# Side-chain substitutions in a minibinder against TsaE

The target is the tRNA threonylcarbamoyladenosine biosynthesis protein TsaE from Synergistales.

Target sequence: MNKPLPESAPICVVHSRSEEETWRLGALLSKKLSDGITILLFGGLGVGKTAFVRGFCEALGFLRVRSPSFTLVNRYRAGEREIIHSDLYRLEEGDIDDLDLQGEETGKSVLFIEWAERTHFFSDRALIAVHIAAPDMLNHPERRTFEFYAKNPEGRKVLSPLKKIIEEEFPL

Starting minibinder sequence: RRREWERLDFEELVELLYRHLSPEIADRLGAEIRAAAADGIDFSVKLPDSGGRIYLFHVLFDRPSGAYDVKVSELR

The predicted pose of the binder on its target:
């Protein structure tokens, strides 16, 4: 029985001061998160969703991450991991089911979904959400906040043990 | 209608694209497929044809053979 968790407070909040720190956060997660996970990315245009994914994949040796803005779903191997990277921005209601993103949740794949606001995604795998915001565009346009939420019990099991590790690597 | 994977070389793939898409869109997708193959990226894309139909293309590049595995689905 895989019910979504009620909306709750974030497990962890990270303040990134630069695109490099955003890449480092993605890289840390690539080393610490188990396979077989879906990661929903929320945030406005240009906020850093693809940079986060790039850091994750580059830490595993894949340097060619590109936004799936023309393509809707990109698939590649980063080290031993299969990566599925999707962007829902341009999709109309109903088209998302035709992508069969649940079908991409096979084996040990890591599925990134950008613009996840456009769907009510449900998963039998670990499901987490990362909300990315730019807290001060006027004075510090490079700064970002990342809020990490567990969206189901399996996501909580994966994410909760990482709280201290993330906070040690990204102290306030 | 046939929704199974086909294994195609690039020339056959281009013929498939022209069967479903306008020449302009087919040329652009062909270029994207070549670029994605060079970058090690498989992809899926949704594209309209000139008759108002919408197709979903799934494209995988098989490096050992140099061939493409392609599946085409009509969405509307």
């Amino acid at each position: 029985m895989n019910k979504p968790l009620p909306e709750s407070a974030p497990i962890c909040v990270v303040h990134s001061r630069s695109e490099e720190e955003t890449w480092r956060l993605g890289a840390l997660l690539s080393k610490k998160l188990s396979d077989g996970i879906t990661i929903l990315l929320f945030g406005g245009l240009g906020v850093g969703k693809t940079a986060f994914v790039r850091g994750f994949c580059e830490a595993l040796g894949f340097l060619r991450v590109r936004s799936p803005s023309f393509t809707l779903v990109n698939r590649y191997r980063a080290g031993e991991r299969e990566i599925i990277h999707s962007d829902l921005y341009r999709l109309e209601e109903g088209d998302i089911d035709d992508l069969d993103l649940q079908g991409e949740e096979t084996g040990k794949s890591v599925l990134f979904i950008e613009w996840a606001e456009r769907t009510h995604f449900f998963s039998d795998r670990a499901l987490i959400a990362v909300h990315i915001a730019a807290p001060d565009m006027l004075n510090h346009p490079e700064r970002r906040t990342f809020e990490f939420y567990a969206k189901n019990p399996e996501g909580r099991k994966v994410l909760s043990p990482l709280k201290k590790i993330i906070e040690e690597e990204f102290p306030l | 209608r046939r929704r199974e994977w086909e294994r195609l070389d690039f020339e056959e793939l281009v013929e498939l694209l022209y069967r479903h898409l306008s020449p302009e869109i087919a040329d652009r997708l062909g270029a994207e497929i070549r670029a994605a193959a060079a970058d090690g990226i498989d992809f899926s894309v949704k594209l309209p044809d000139s008759g108002g139909r919408i197709y979903l293309f799934h494209v995988l590049f098989d490096r050992p053979s140099g061939a493409y595995d392609v599946k085409v689905s009509e969405l509307r």

None of these binders has been made or assayed; their structures and binding effects are all predictions.

## The second helix and second strand

The first candidate carries E32Q, under which the interface is predicted to become weaker. In the starting design, which serves as the initial baseline, E32 lies in the binder's second helix and rests against target F70. With glutamine there, the binder has no reliable placement on the target. The two side chains are similar in size, so the lost charge may matter, although the F70 contact does not explain why.

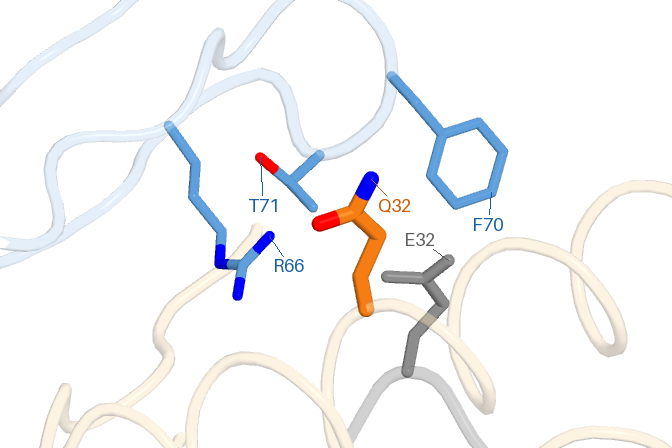
E32Q near target R66, F70 and T71, with the old side chain in gray, the new one in orange and target residues in blue. Only one of the repeated predictions is pictured each time, with dashes for its possible hydrogen bonds; the text goes by what most predictions agree on, which may be fewer bonds.

The interaction between the target and the S44L variant is expected to suffer. Binder S44, in the second strand, forms a hydrogen bond with target R75. Leucine replaces a small polar group with a bulky hydrocarbon, plausibly a poor neighbour for arginine, and the binding geometry becomes uncertain.

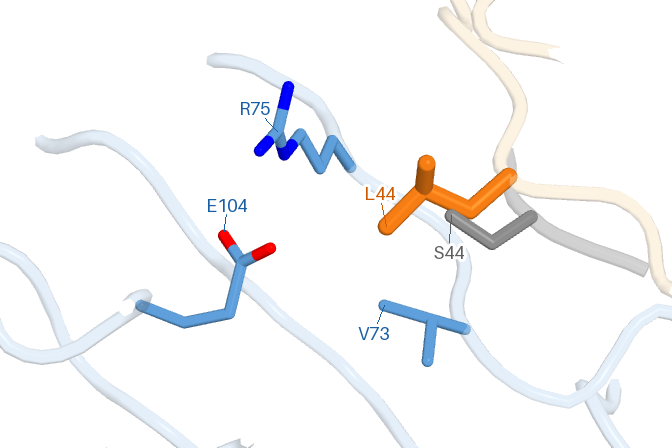
S44L beside target V73, R75 and E104.

For L29G, in the second helix, the predicted direction of binding is downward. Binder L29 lies against the ring of target F70. Glycine removes that nonpolar surface and also tends to loosen helices, and either effect could explain why no well-defined complex emerges.

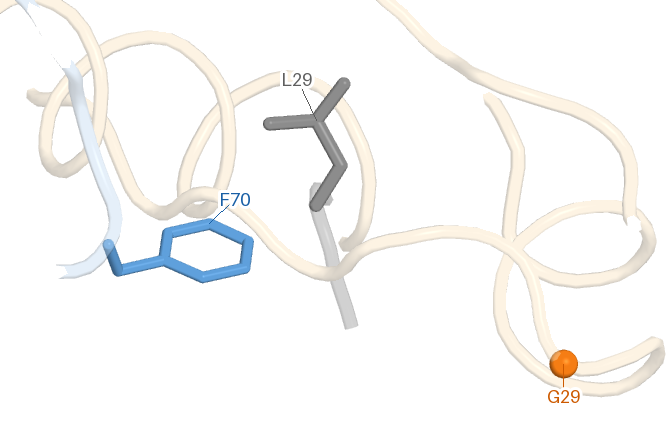
L29G near target F70, with the variant laid onto the baseline pose.

Relative to the baseline, E32M, F43D and L56I together give a poorer predicted binder, with no dependable pose. Before substitution, binder E32 meets target F70, binder F43 in the second strand meets target T71, and binder L56 in the third strand has no consistent partner. Trading an aromatic ring for a carboxylate may cost packing, but the three effects cannot be separated.

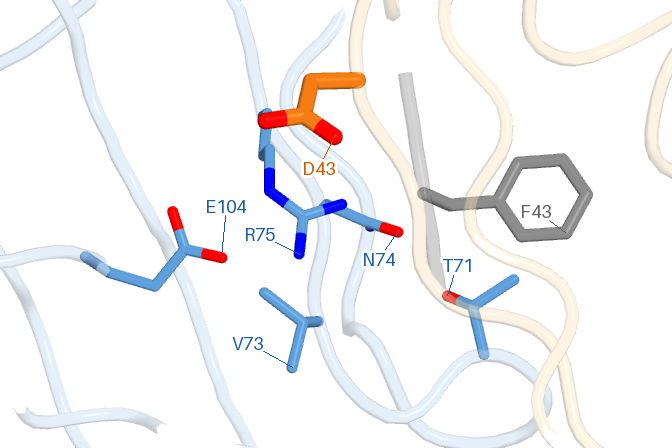
F43D on the baseline pose, among target T71, V73, N74, R75 and E104.

When L29A, D42S and L47F are introduced, modelled binding declines. Alanine shortens the binder side chain that leans on target F70. In the second strand, binder D42 and L47 only graze target R75 and F70, respectively. Reduced packing around F70 would agree with the L29G result, though this candidate's placement is too uncertain to confirm it.

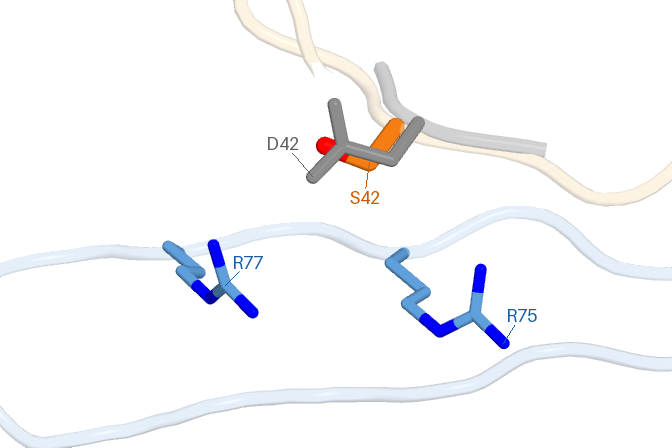
D42S beside target R75 and R77.

Under D42H and F43N, the interface is predicted to become stronger. Binder H42 only brushes target R75, as the aspartate does. Position 43, however, exchanges packing against target T71 for packing and hydrogen bonding with target R75, including a bond between backbones.

The binder also shifts: its V45 forms backbone hydrogen bonds with target L72 and V73, and its S44 meets target N74. Binder E32, I41 and V45 give up their packing against target F70, F62 and T71, respectively. The new strand-to-strand pairing probably outweighs these losses, though neither substitution can be credited alone. Both enter the baseline.

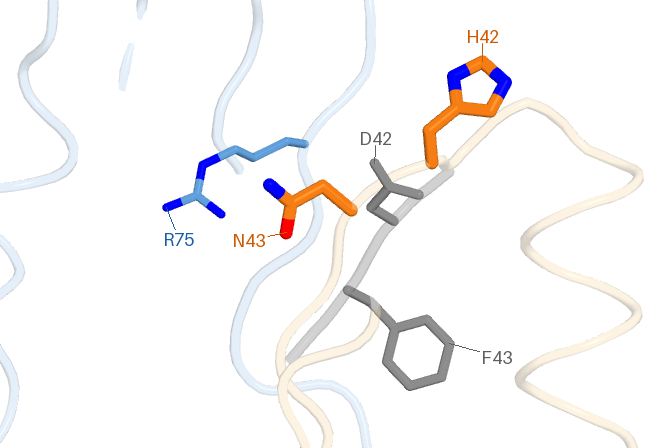
F43N and D42H near target R75, with the old binder laid onto the new pose.

## The helix face and adjoining loop

With E32Q made in this new baseline, the predicted interaction suffers greatly. Binder E32 now rests against target P68, and glutamine again leaves the complex poorly defined. Losses in both settings suggest a role for the negative charge, perhaps through attraction to nearby target R66, although no salt bridge between them is modelled.

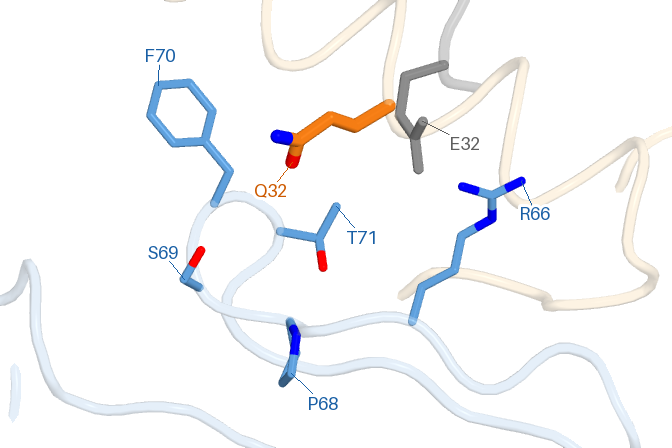
E32Q among target R66, P68, S69, F70 and T71.

For I41L, computed binding moves sharply downward. Binder I41 occupies the loop between the second helix and second strand, where it contacts target N74. Leucine has the same volume but branches farther from the backbone, and the variant lacks a credible pose. The position therefore seems sensitive to shape as well as hydrophobicity.

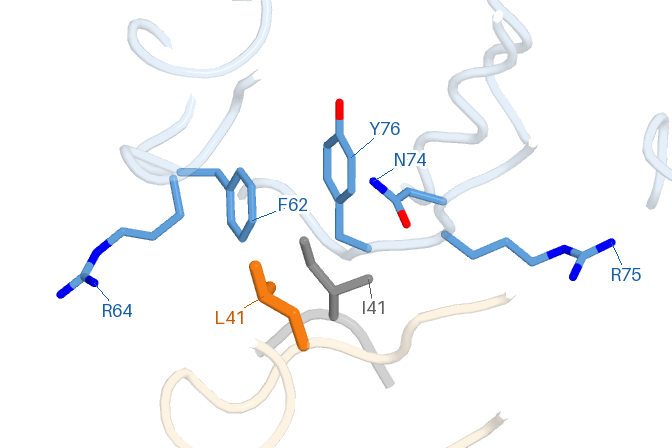
I41L on the baseline pose, near target F62, R64, N74, R75 and Y76.

Compared with the baseline, E32Q with I54L makes a far poorer predicted binder, whose position on the target is unresolved. In the baseline, binder E32 contacts target P68, while binder I54, in the third strand, scarcely reaches target D95. E32Q alone already causes a large decline, so this candidate says little about I54L beyond its failure to compensate.

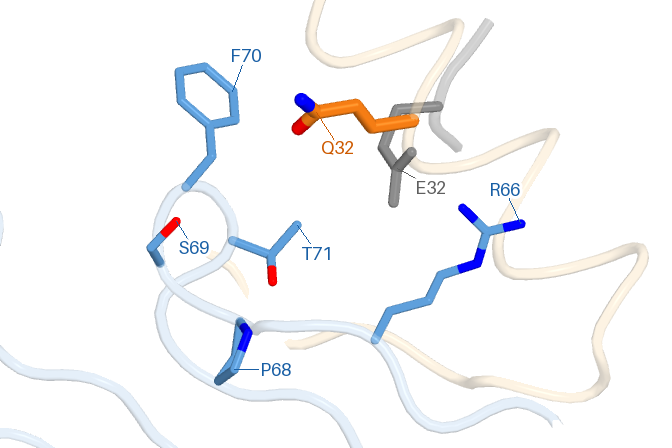
E32Q in the candidate also carrying I54L, with target R66, P68, S69, F70 and T71.

When A35E, I41L and N43L are introduced together, predicted binding declines. In the baseline, binder A35 in the second helix lightly touches target R66, binder I41 meets target N74, and binder N43 packs and hydrogen-bonds with target R75. The loss is milder than with I41L alone, which hints at compensation among the substitutions, but there is no trustworthy structure to show how.

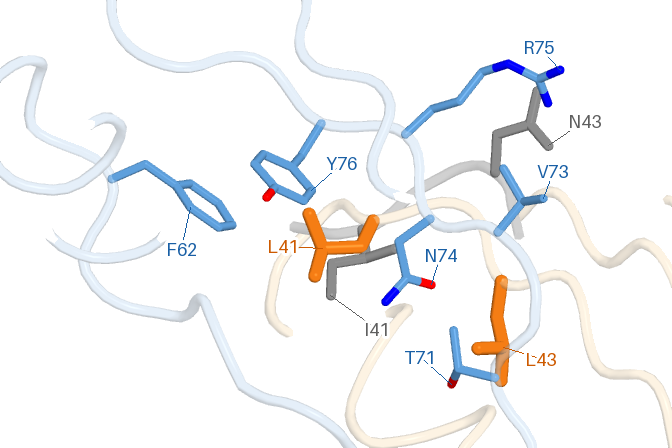
I41L and N43L on the baseline pose, near target F62, N74, R75 and Y76.

Under D39A, the interface is expected to become much weaker. Binder D39, in the second helix, lies against target R64 and forms salt bridges with both target R64 and R66. Alanine offers these arginines no complementary charge, and the binder loses its defined placement. The aspartate thus appears to anchor this end of the helix.

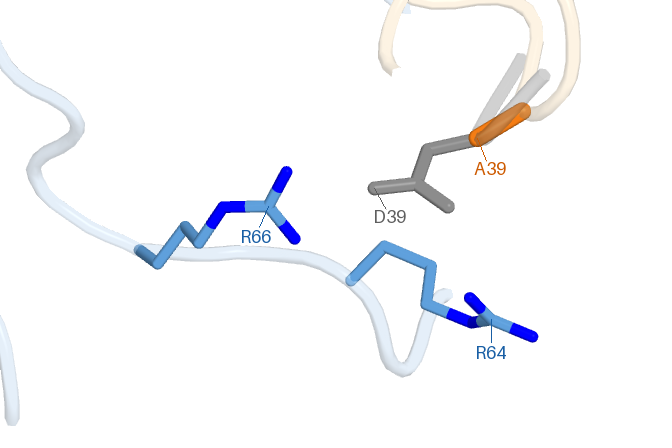
D39A on the baseline pose, beside target R64 and R66.

The modelled interaction between the target and the A35E variant suffers severely. Binder A35 makes only glancing contact with target R66, so a glutamate might seem well placed for a salt bridge, yet no convincing complex results. A long, charged side chain may be hard to accommodate here, although that slight contact does not account for so large a loss.

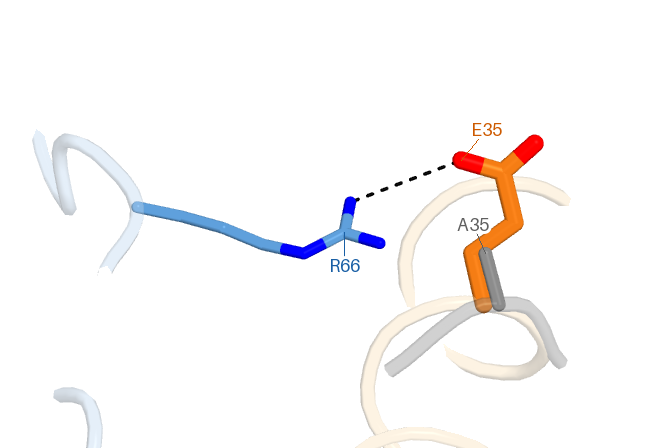
A35E beside target R66.

For I25V combined with P48F, the predicted trend in binding is steeply downward. Binder I25, in the second helix, and P48, in the second strand, both press against target F70. An added aromatic ring could crowd this site, and removing proline frees the backbone. With both residues changed and the pose in doubt, neither can be held responsible.

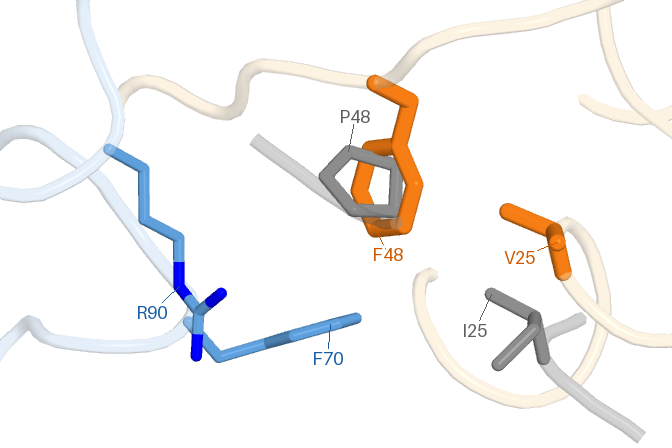
P48F and I25V near target F70 and R90.

## The paired strands and their flanks

Relative to the baseline, I25V, H42D and N43L produce a better predicted binder. Binder V25 keeps the contact with target F70. Position 42, restored to aspartate, exchanges a marginal contact with target R75 for a backbone hydrogen bond with target R77. Binder L43 gives up asparagine's bonds to target R75 and instead nestles against target N74 and Y76, whose aromatic ring suits a nonpolar partner.

The pose shifts again. Binder R28 gains a hydrogen bond to target S69, while binder A35 and I41 gain packing against target R64 and F62, respectively. Binder D39 loses its salt bridge to target R66, and binder I41 and S44 leave target N74. Since I25V and N43L each appear in an earlier losing candidate, the benefit may depend on the combination. All three substitutions are carried forward.

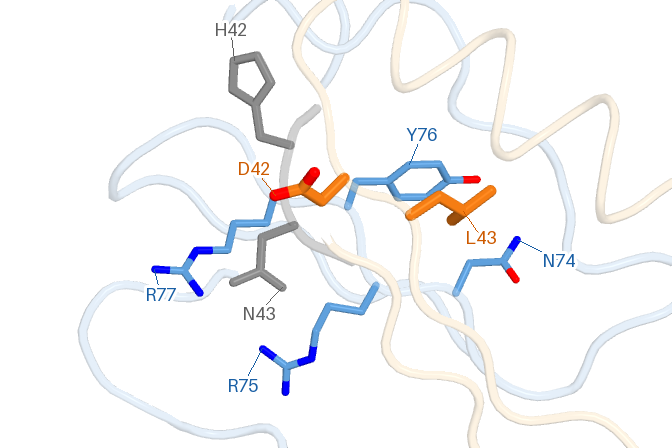
N43L and H42D along target N74, R75, Y76 and R77, with the old binder laid onto the new pose.

When L29T and I54W are introduced into this baseline, expected binding declines sharply. Before the change, binder L29 contacts target F70, and binder I54 sits against target L72 and L99. Threonine is shorter and more polar than leucine, and tryptophan is much bulkier than isoleucine. Either could disturb these hydrophobic contacts, and the variant cannot be placed with confidence.

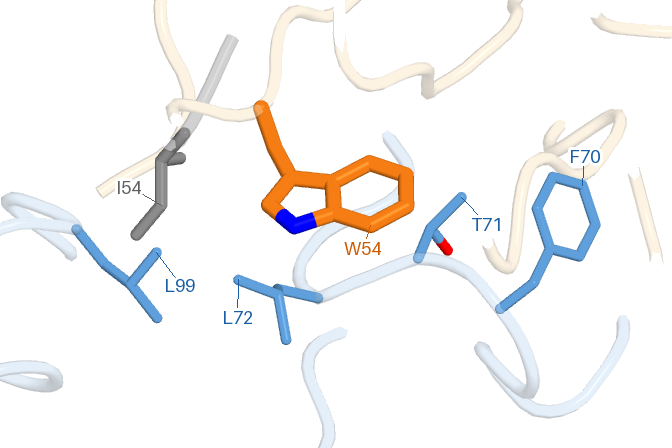
I54W on the baseline pose, among target F70, T71, L72 and L99.

Under A36R, V45L and L75F, the predicted interface becomes far weaker. In the baseline, binder V45 fits against target T71 and N74, whereas binder A36, in the second helix, and L75, in the terminal loop, only skim target R64 and D98, respectively. The new arginine may repel target R64, or leucine may overfill the space at position 45, but no clear pose distinguishes these possibilities.

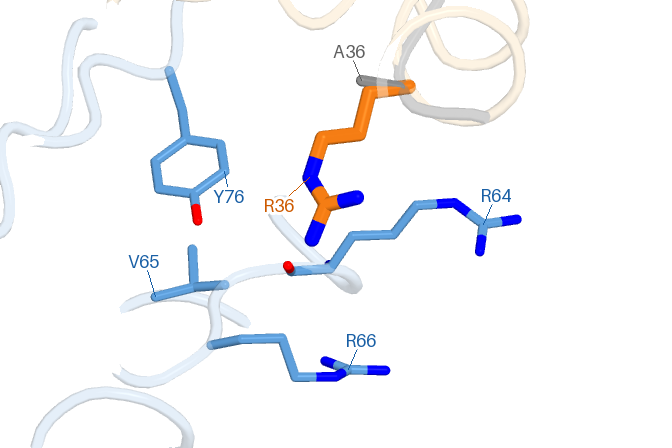
A36R on the baseline pose, near target R64, V65, R66 and Y76.

The interaction between the target and the variant carrying L75A and R76V is predicted to suffer heavily. Binder L75 has little contact with target D98, but the terminal binder residue R76 lies against it and forms salt bridges with target D95 and D98. Valine cannot match this acidic patch, and the complex becomes ill defined. Lost charge pairing is the likelier cause, though R76V is not examined alone.

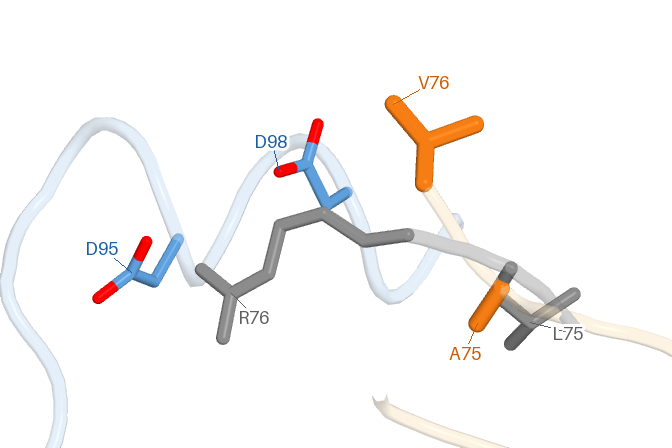
R76V and L75A on the baseline pose, beside target D95 and D98.

For L47I, in the second strand, the predicted direction of binding is upward. Both leucine and isoleucine lie against target F70 and T71, and elsewhere binder I54 loses its contact with target L99, so the contacts do not explain the gain. Isoleucine's preference for strand conformations may help steady this segment. The substitution joins the baseline.

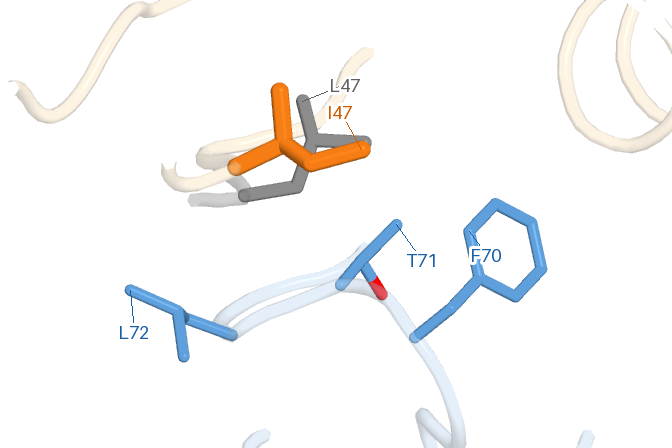
L47I beside target F70, T71 and L72.

## The interface as a whole

The L47I candidate is the best design overall. It differs from the start by I25V, F43L and L47I, and it is predicted to bind far better, with a confidently modelled interface.

Final sequence: RRREWERLDFEELVELLYRHLSPEVADRLGAEIRAAAADGIDLSVKIPDSGGRIYLFHVLFDRPSGAYDVKVSELR

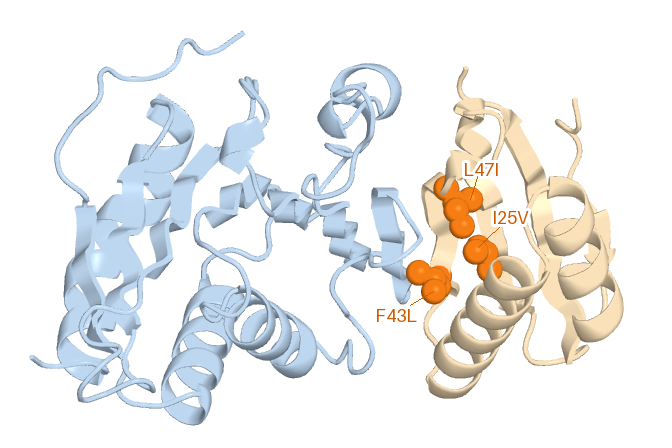
The final complex, with the target in pale blue, the binder in pale orange and the side chains that differ from the start as orange spheres.

The predictions favor a binder that surrounds target F70 with V25, L29, I47, R28 and E32, with binder R28 also hydrogen-bonding to target S69. Beside this cluster they favor an extended strand, in which the backbones of binder D42 and S44 pair with target R77 and R75, and that of binder K46 with target L72 and V73. Moderately sized nonpolar side chains flank the pairing: binder I41 against target F62 and Y76, binder L43 against target N74 and Y76, binder V45 against target T71 and N74, and binder P48 and I54 against target L72.

Complementary charges complete the modelled site. Acidic binder D39 and D42 face target R64 and R77, while basic binder K46 faces target E104, and binder R76 faces target D95 and D98.

Single substitutions, each made before the final pose arises, argue against neutralizing binder E32 or D39, removing the side chain of L29, placing glutamate at position 35, or placing leucine at 41 or 44. Combined substitutions suggest, less firmly, avoiding large aromatics at binder positions 47, 48 and 54 and retaining R76. Overall, the predictions favor paired backbones, closely fitted aliphatic side chains and matched charges at the edges of the interface.